Engineer: The target is a periplasmic heavy metal sensor from Hymenobacter. Its site is mostly helical, and a 94-residue minibinder meets it with two helices.

The target sequence is: MKNFATILLLCSMCYVGSAQPAAPADGSRMTDRAKAMTRQMAEKLPLSEGQYVKVRQLNLRLLTETADVRKQFADDATALDEALANVQMRYEWDLATILRPRQMALYDQSKMSMTAVNLQ

The starting binder is: SLAAEIERLRRLLRQHTAKFIRYGQMVEKMKRALAEAIQAAADNDDPGPGGEGGRLRRRRDPLRDVLAYFKHAHRRALAIVITIIRELTAALNQ

Predicted structure:
């Protein structure tokens, strides 16, 4: 127990300053997260310059709407899950209109891989 | 613990069932939009990219690809729900 808590504390100190505060600058933090998300997508999914800008904008919307929905429906798990599904559908719709079919297939593969990990 | 795993699987089932339903709704909405776009392009069967037919075909073609994606996502969402049901059933029979 105490050794486990000590290890967690040491690991957590590496990340304490990076993800900790949900301060008044939530919009700025969401922008940084969207940039990081888009960069990671671009590593697996070649994007043109114009697509990159649109996808970053879309990722910012996804993160913002997800956070808003989690706050709005914190006490109603069914409503939360329905709202999150709705946010995801809007995101994937807009993404599918930005990406070409082959790029969308690559996105889909990445999403499928993450779903399999979460079910294990 | 087993109880914690069962509760996790119940939550996942709820989440993925919601997605499955929304994917199905999106597929039906897209089928209607595509049917309208196909008819509009057929009503303006002029050749070449510059005419009204060309404009309507450029609107129609992306809808085919988007619909194909959502049909695939809908089928996969169902498969995920079925997988979660199997895992939950196995956990409940422990």
């Amino acid at each position: 127990m105490k050794n486990f808590a000590t290890i967690l504390l040491l690991c957590s100190m590496c990340y304490v300053g990076s993800a900790q505060p949900a301060a008044p600058a939530d919009g700025s933090r969401m922008t940084d997260r969207a940039k990081a998300m888009t960069r990671q997508m671009a590593e697996k999914l070649p994007l043109s310059e114009g697509q990159y800008v649109k996808v970053r904008q879309l990722n910012l919307r996804l993160l913002t709407e997800t956070a808003d929905v989690r706050k709005q429906f914190a006490d109603d798990a069914t409503a939360l899950d329905e709202a999150l599904a709705n946010v995801q559908m809007r995101y994937e719709w807009d993404l599918a209109t930005i990406l070409r079919p082959r790029q969308m297939a690559l996105y889909d593969q990445s999403k499928m891989s993450m779903t399999a990990v979460n079910l294990q | 613990s087993l109880a914690a795993e069962i509760e996790r699987l119940r939550r996942l089932l709820r989440q993925h069932t919601a997605k499955f339903i929304r994917y199905g709704q999106m597929v039906e909405k897209m089928k209607r939009a595509l049917a309208e776009a196909i008819q509009a392009a057929a009503d303006n069967d002029d050749p070449g990219p510059g005419g009204e037919g060309g404009r309507l075909r450029r609107r129609r073609d992306p809808l085919r690809d988007v619909l194909a994606y959502f049909k695939h996502a809908h089928r996969r969402a169902l498969a995920i729900v079925i997988t979660i049901i199997r895992e939950l059933t196995a956990a409940l029979n422990q």

Analyst: All structures and outcomes here come from computation, and none from laboratory measurement. Mutations are always in the binder. Each variant is made from and compared with the reference, the best design so far.

Engineer: What does Val66→Asp + Phe70→Trp do? Val66 rests on the target's Trp93 and Ala96, and Phe70 on its Glu92 and Trp93.

Analyst: Predicted affinity falls sharply, and no reliable binding arrangement emerges. Burying a carboxylate or crowding in a larger ring could each be responsible.

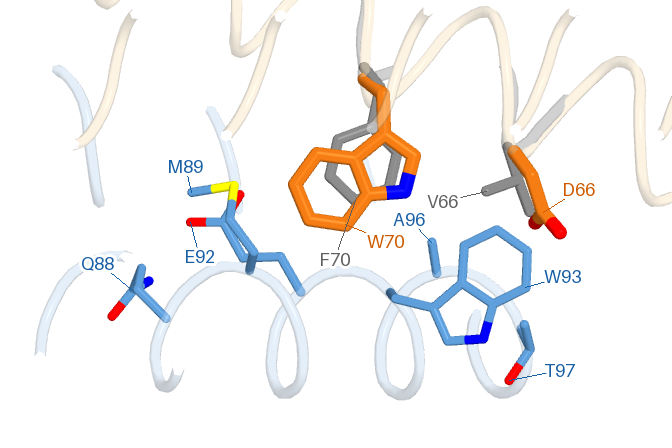
Val66→Asp + Phe70→Trp overlaid on the reference pose near target Trp93, with old side chains gray, new ones orange and target residues blue. The close-ups each come from a single predicted structure, whose polar contacts are dashed; some don't hold up in repeat predictions, and the text doesn't count them.

Engineer: And Leu12→Lys + Tyr69→Arg? Leu12 grazes target Asn118 and Leu119. Tyr69 hydrogen-bonds to target Glu92 and Lys111 and lies against Met104 and Asp108.

Analyst: That is a large predicted loss, with the binder's placement uncertain. Tyrosine's hydroxyl can partner both an acid and a lysine, whereas arginine may repel the lysine.

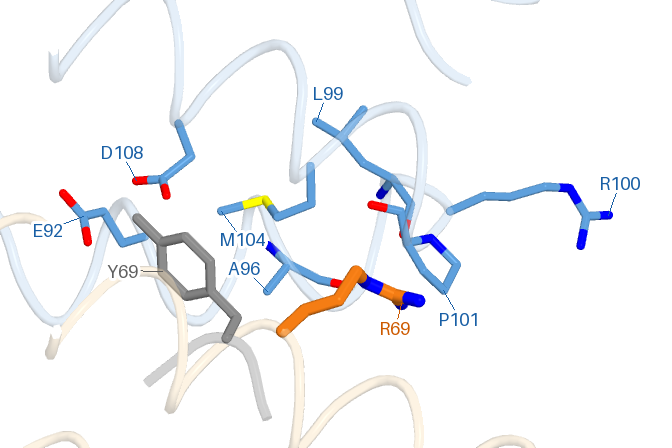
Tyr69→Arg overlaid on the reference pose near target Glu92, Met104 and Asp108.

Engineer: How about Lys19→Tyr + Phe70→Gln? Lys19 only brushes target Ala85, while Phe70 leans on target Glu92 and Trp93.

Analyst: This is expected to be a much weaker binder. The pose shifts, and although Tyr19 meets target Ala85 and Gln88, Gln70 hardly reaches the ring's former partners. Binder Val66 also leaves target Trp93. A polar amide probably covers that tryptophan poorly.

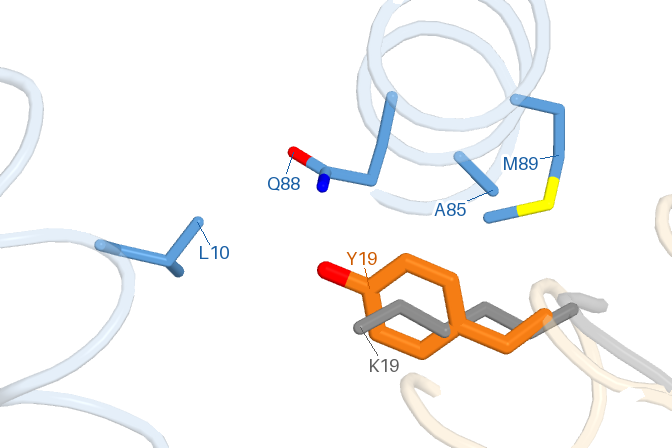
Lys19→Tyr beside target Ala85, Gln88 and Met89.

Engineer: Arg14→Thr + Phe70→Met replaces the same ring, plus an arginine that touches target Ala77 and forms a salt bridge with Asp81. What follows?

Analyst: Predicted affinity is lower. Thr14 touches target Asp81 without the bridge, and Met70 lies on target Met89 and Trp93. Binder Tyr23 and Tyr69 both lose their hydrogen bonds to target Lys111. New contacts elsewhere apparently fail to repay these losses.

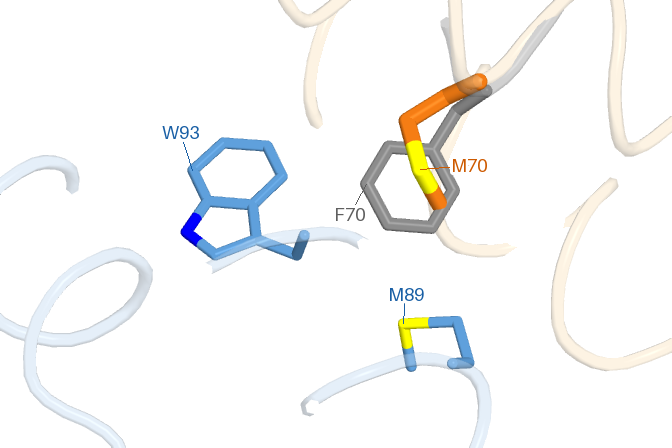
Phe70→Met near target Met89 and Trp93, with the old binder overlaid on the new pose.

Engineer: What about Arg11→Asn + Arg76→Trp? Arg11 has no lasting contact. Arg76 forms a salt bridge with target Asp108, touches Met112 and sits near the positive Lys111.

Analyst: The predicted loss is large, and the complex has no dependable geometry. Tryptophan cannot keep the salt bridge and may be too bulky here.

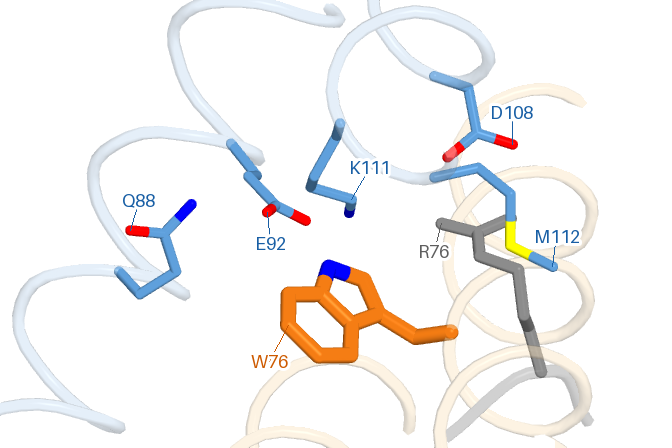
Arg76→Trp overlaid on the reference pose near target Asp108, Lys111 and Met112.

Engineer: And Tyr23→Met + Arg76→Asn? Besides that arginine, it replaces a tyrosine that rests on target Met89 and hydrogen-bonds to Glu92 and Lys111.

Analyst: Predicted affinity falls steeply, leaving no trustworthy pose. Methionine lacks the hydroxyl for those bonds, and asparagine may be too short to reach target Asp108.

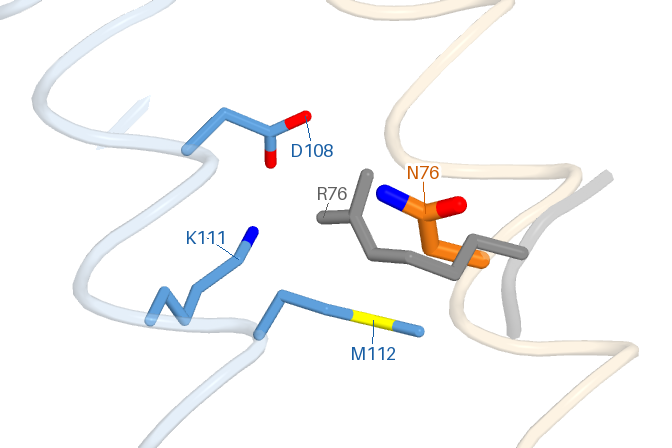
Arg76→Asn overlaid on the reference pose near target Asp108 and Met112.

Engineer: How does Arg22→Ala + Arg76→Gln fare? Arg22 lies against target Ala85 and Met89, and Arg76 is still paired with target Asp108.

Analyst: Predicted affinity rises, and this variant becomes the reference. Ala22 keeps both contacts, while Gln76 hydrogen-bonds to target Asp108 and touches Met112. Binder Lys19 and Tyr23 gain hydrogen bonds to target Gln88. Alanine may suit its nonpolar neighbors, and glutamine may offer enough reach without repelling target Lys111, but neither mutation can be credited alone.

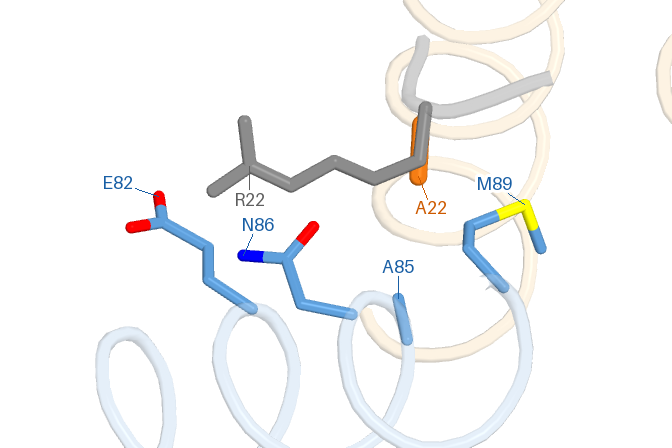
Arg22→Ala beside target Ala85 and Met89.

Engineer: From there, what of Arg8→Lys + Tyr69→Asp? Arg8 hydrogen-bonds to the backbone of target Asn118, and Tyr69 links target Glu92 and Lys111.

Analyst: Predicted affinity is far lower, with no convincing placement. Aspartate removes the ring and would put negative charge near target Glu92 and Asp108, a likely mismatch.

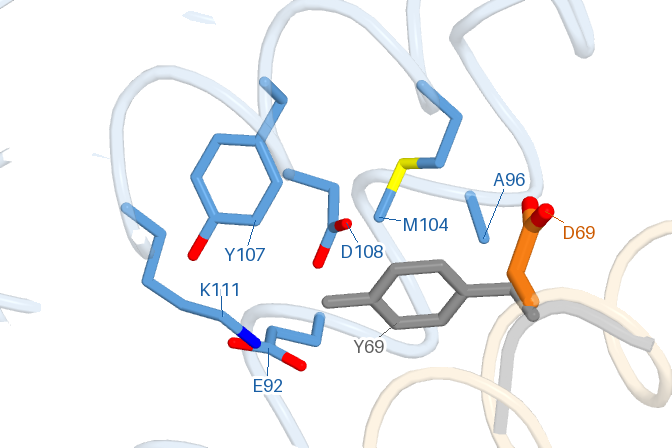
Tyr69→Asp overlaid on the reference pose near target Glu92, Asp108 and Lys111.

Engineer: And Arg8→Lys + Leu12→Asp, where the old residues meet target Asn118 and, lightly, Leu119?

Analyst: Predicted affinity is about the same, so the reference stays. Lys8 keeps the backbone bond and Asp12 contacts target Leu119, though the bonds to target Gln88 disappear. This tolerance points to Asp69 as the previous variant's problem.

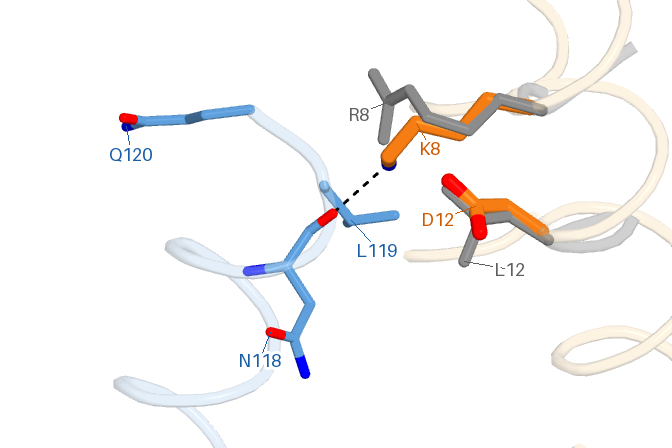
Arg8→Lys + Leu12→Asp beside target Asn118, Leu119 and Gln120.

Engineer: What happens with Leu63→Ile + Ala73→Lys? Leu63 sits against target Trp93, and Ala73 just reaches target Lys111.

Analyst: A much weaker binder is expected. Ile63 loses steady contact, and Lys73 forms a salt bridge with target Asp108 but lies close to Lys111. Repulsion and lost contacts, including binder Arg8's backbone bond, plausibly outweigh the new bridge.

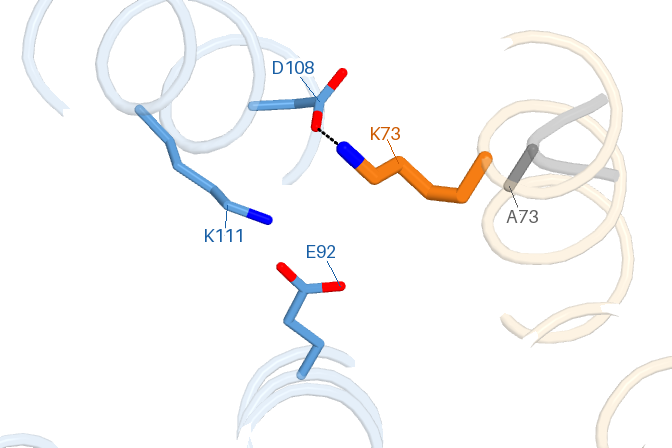
Ala73→Lys near target Asp108 and Lys111, with the old binder overlaid on the new pose.

Engineer: Asp65→Pro + Ala73→Gly changes that alanine and an aspartate resting on target Pro101. What is the result?

Analyst: It is a large predicted loss, without a well-defined complex. Both positions are in the second helix, which proline's missing backbone hydrogen and glycine's flexibility could destabilize.

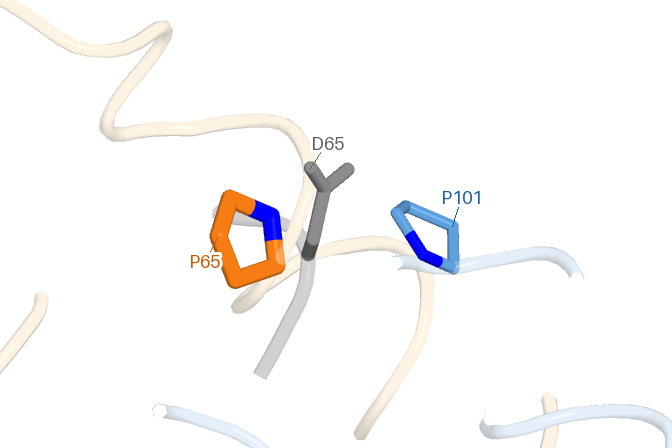
Asp65→Pro overlaid on the reference pose near target Pro101.

Engineer: How about Arg8→Lys + His72→Tyr? Arg8 bonds to the backbone of target Asn118, and His72 hydrogen-bonds to target Asp108.

Analyst: Predicted affinity hardly moves, and the reference stands. Lys8 retains its bond, while Tyr72 lies against target Asp108, which also loses its bond from binder Gln76. Packing may compensate for the missing hydrogen bonds.

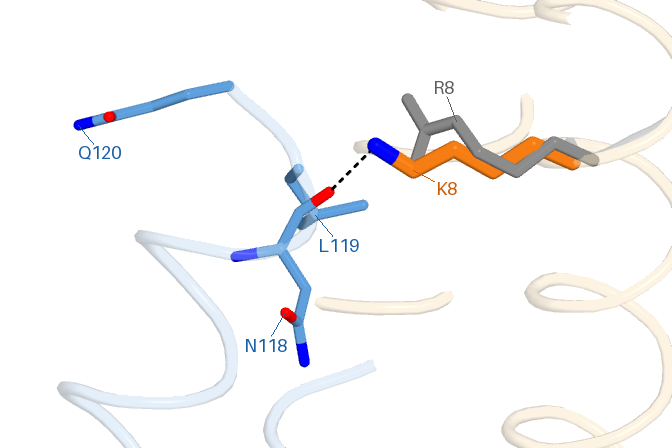
Arg8→Lys beside target Asn118 and Leu119.

Engineer: And Leu63→Phe + Gln76→Ser? Leu63 touches target Trp93, and Gln76 reaches target Asp108 and Met112.

Analyst: Predicted affinity falls a long way, and the binder cannot be placed reliably. Phenylalanine may fit poorly in leucine's space, and serine may be too short for glutamine's contacts.

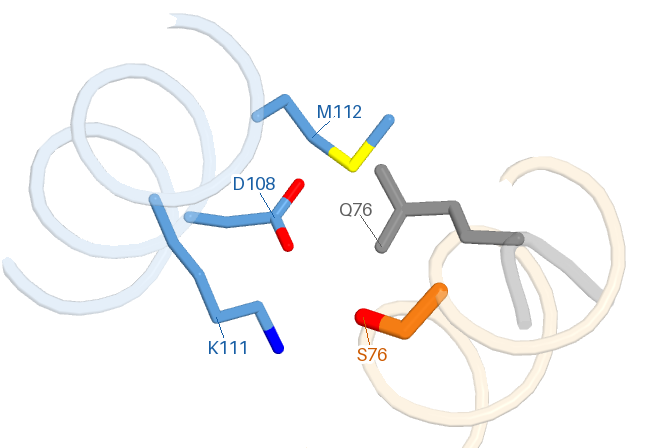
Gln76→Ser overlaid on the reference pose near target Asp108 and Met112.

Engineer: What does His16→Asn + Arg86→Glu do? His16 skims target Thr115, and Arg86 has no regular target partner.

Analyst: Predicted affinity is essentially unchanged, so neither is kept. Neither new residue holds a target contact, which suggests peripheral positions. The bonds to target Gln88 again vanish without evident cost.

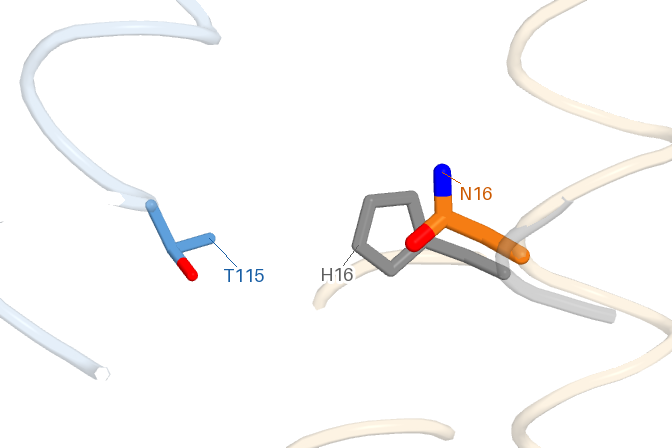
His16→Asn near target Thr115.

Engineer: What of Lys19→Glu + Phe70→Arg? Lys19 hydrogen-bonds to target Gln88, and Phe70 covers target Glu92 and Trp93.

Analyst: The predicted loss is large, with no credible pose. Since Lys19's bond seems dispensable, a charge in place of Phe70's ring is the likelier cause, though Glu19 may contribute.

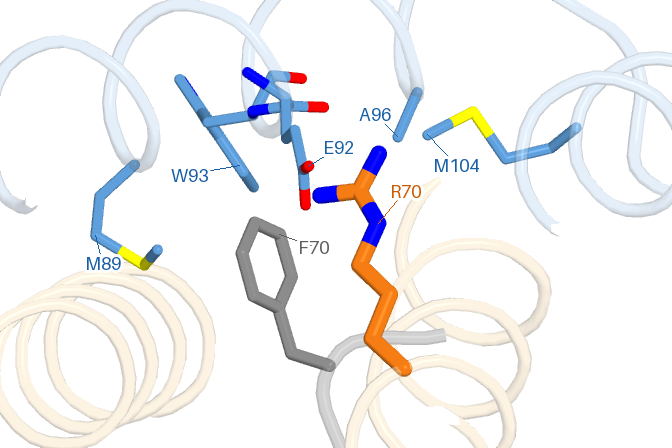
Phe70→Arg overlaid on the reference pose near target Glu92 and Trp93.

Engineer: And Arg14→Lys + Val66→Lys? Arg14 pairs with target Asp81, and Val66 sits on target Trp93 and Ala96.

Analyst: Predicted affinity stays about level, and the reference remains. Lys14 scarcely reaches target Asp81. Lys66 keeps valine's contacts and hydrogen-bonds to target Thr97, probably because its long hydrocarbon stem can pack while its tip finds a polar partner. The two effects may offset each other.

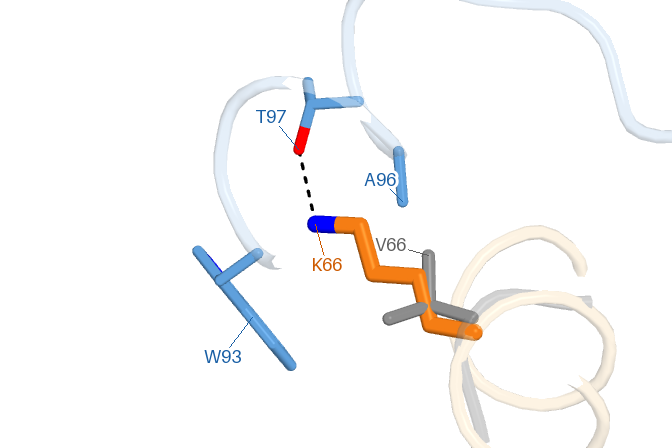
Val66→Lys beside target Trp93, Ala96 and Thr97.

Engineer: How does Leu63→Asn + Tyr69→Leu fare? Leu63 meets target Trp93, and Tyr69 bonds to target Glu92 and Lys111.

Analyst: It is expected to be a far weaker binder, and its position is unresolved. Leu69 cannot make tyrosine's hydrogen bonds, and Asn63 offers less nonpolar surface; either could matter.

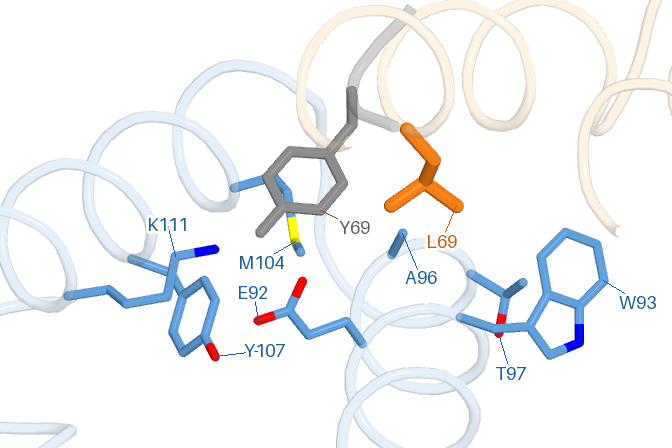
Tyr69→Leu overlaid on the reference pose near target Glu92, Met104 and Lys111.

Engineer: What about Arg11→Ile + Gln25→Glu? Neither old residue consistently touches the target.

Analyst: There is no clear predicted gain or loss, and the reference holds. The new residues also stay clear of the target, which probably explains it.

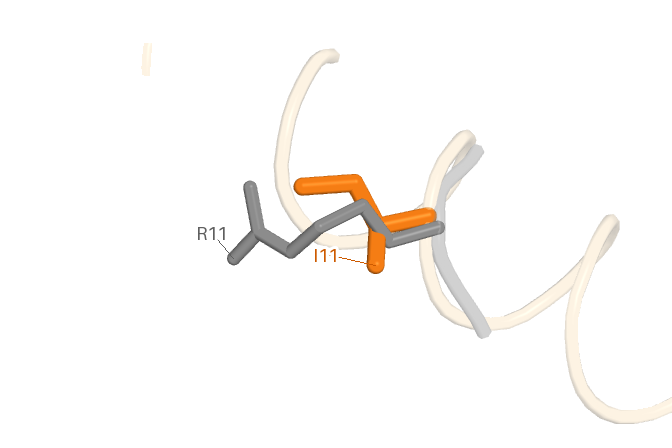
Arg11→Ile, with no target residue close enough to draw.

Engineer: And Met30→Val + Pro62→Lys? Met30 lies on target Trp93, while Pro62 has no stable contact.

Analyst: Predicted affinity is higher, making this the reference. Val30 still touches target Trp93. Lys62 hydrogen-bonds to the backbone of target Ala96 and Leu99 and rests against Thr97. Its amine may suit exposed carbonyls at the end of that target helix, and removing proline may help the binder's own helix, though valine's share cannot be separated.

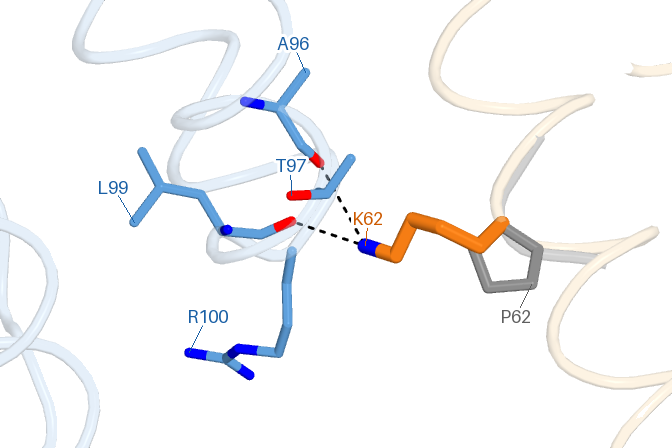
Pro62→Lys beside target Ala96, Thr97 and Leu99.

Engineer: Which design is best overall?

Analyst: The one carrying Arg22→Ala + Met30→Val + Pro62→Lys + Arg76→Gln, a large predicted gain over the start. Its interface is modelled with confidence, and in it Gln76 touches target Met112 but no longer bonds to Asp108.

Its sequence is: SLAAEIERLRRLLRQHTAKFIAYGQMVEKVKRALAEAIQAAADNDDPGPGGEGGRLRRRRDKLRDVLAYFKHAHRQALAIVITIIRELTAALNQ

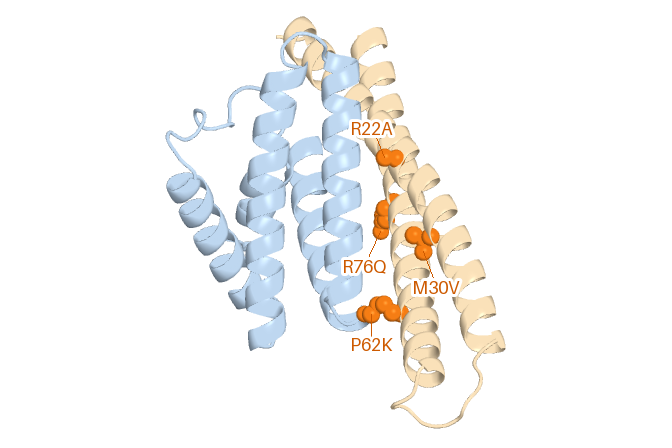
The final complex, with the target pale blue, the binder pale orange and side chains that differ from the start as orange spheres.

Engineer: So what does this target want from a binder?

Analyst: The predictions favor an aromatic center: Tyr23 and Tyr69 bonding to target Glu92 and Lys111, and Phe70 against target Trp93. Binder Val30, Leu63 and Val66 surround that tryptophan with nonpolar surface, and lysine's stem can apparently serve at 66. They also favor small alanine at 22, neutral glutamine at 76 and a lysine at 62 that reaches the target backbone. At the edges, Arg14 pairs with target Asp81, and arginine or lysine at 8 bonds to the backbone of target Asn118.

Because mutations come in pairs, single-position lessons remain inferences. Still, the predictions argue against replacing the central aromatics or Leu63, putting aspartate at 66 or 69, using bulky or short residues at 76, placing lysine at 73 beside target Lys111, and adding proline or glycine within the second helix.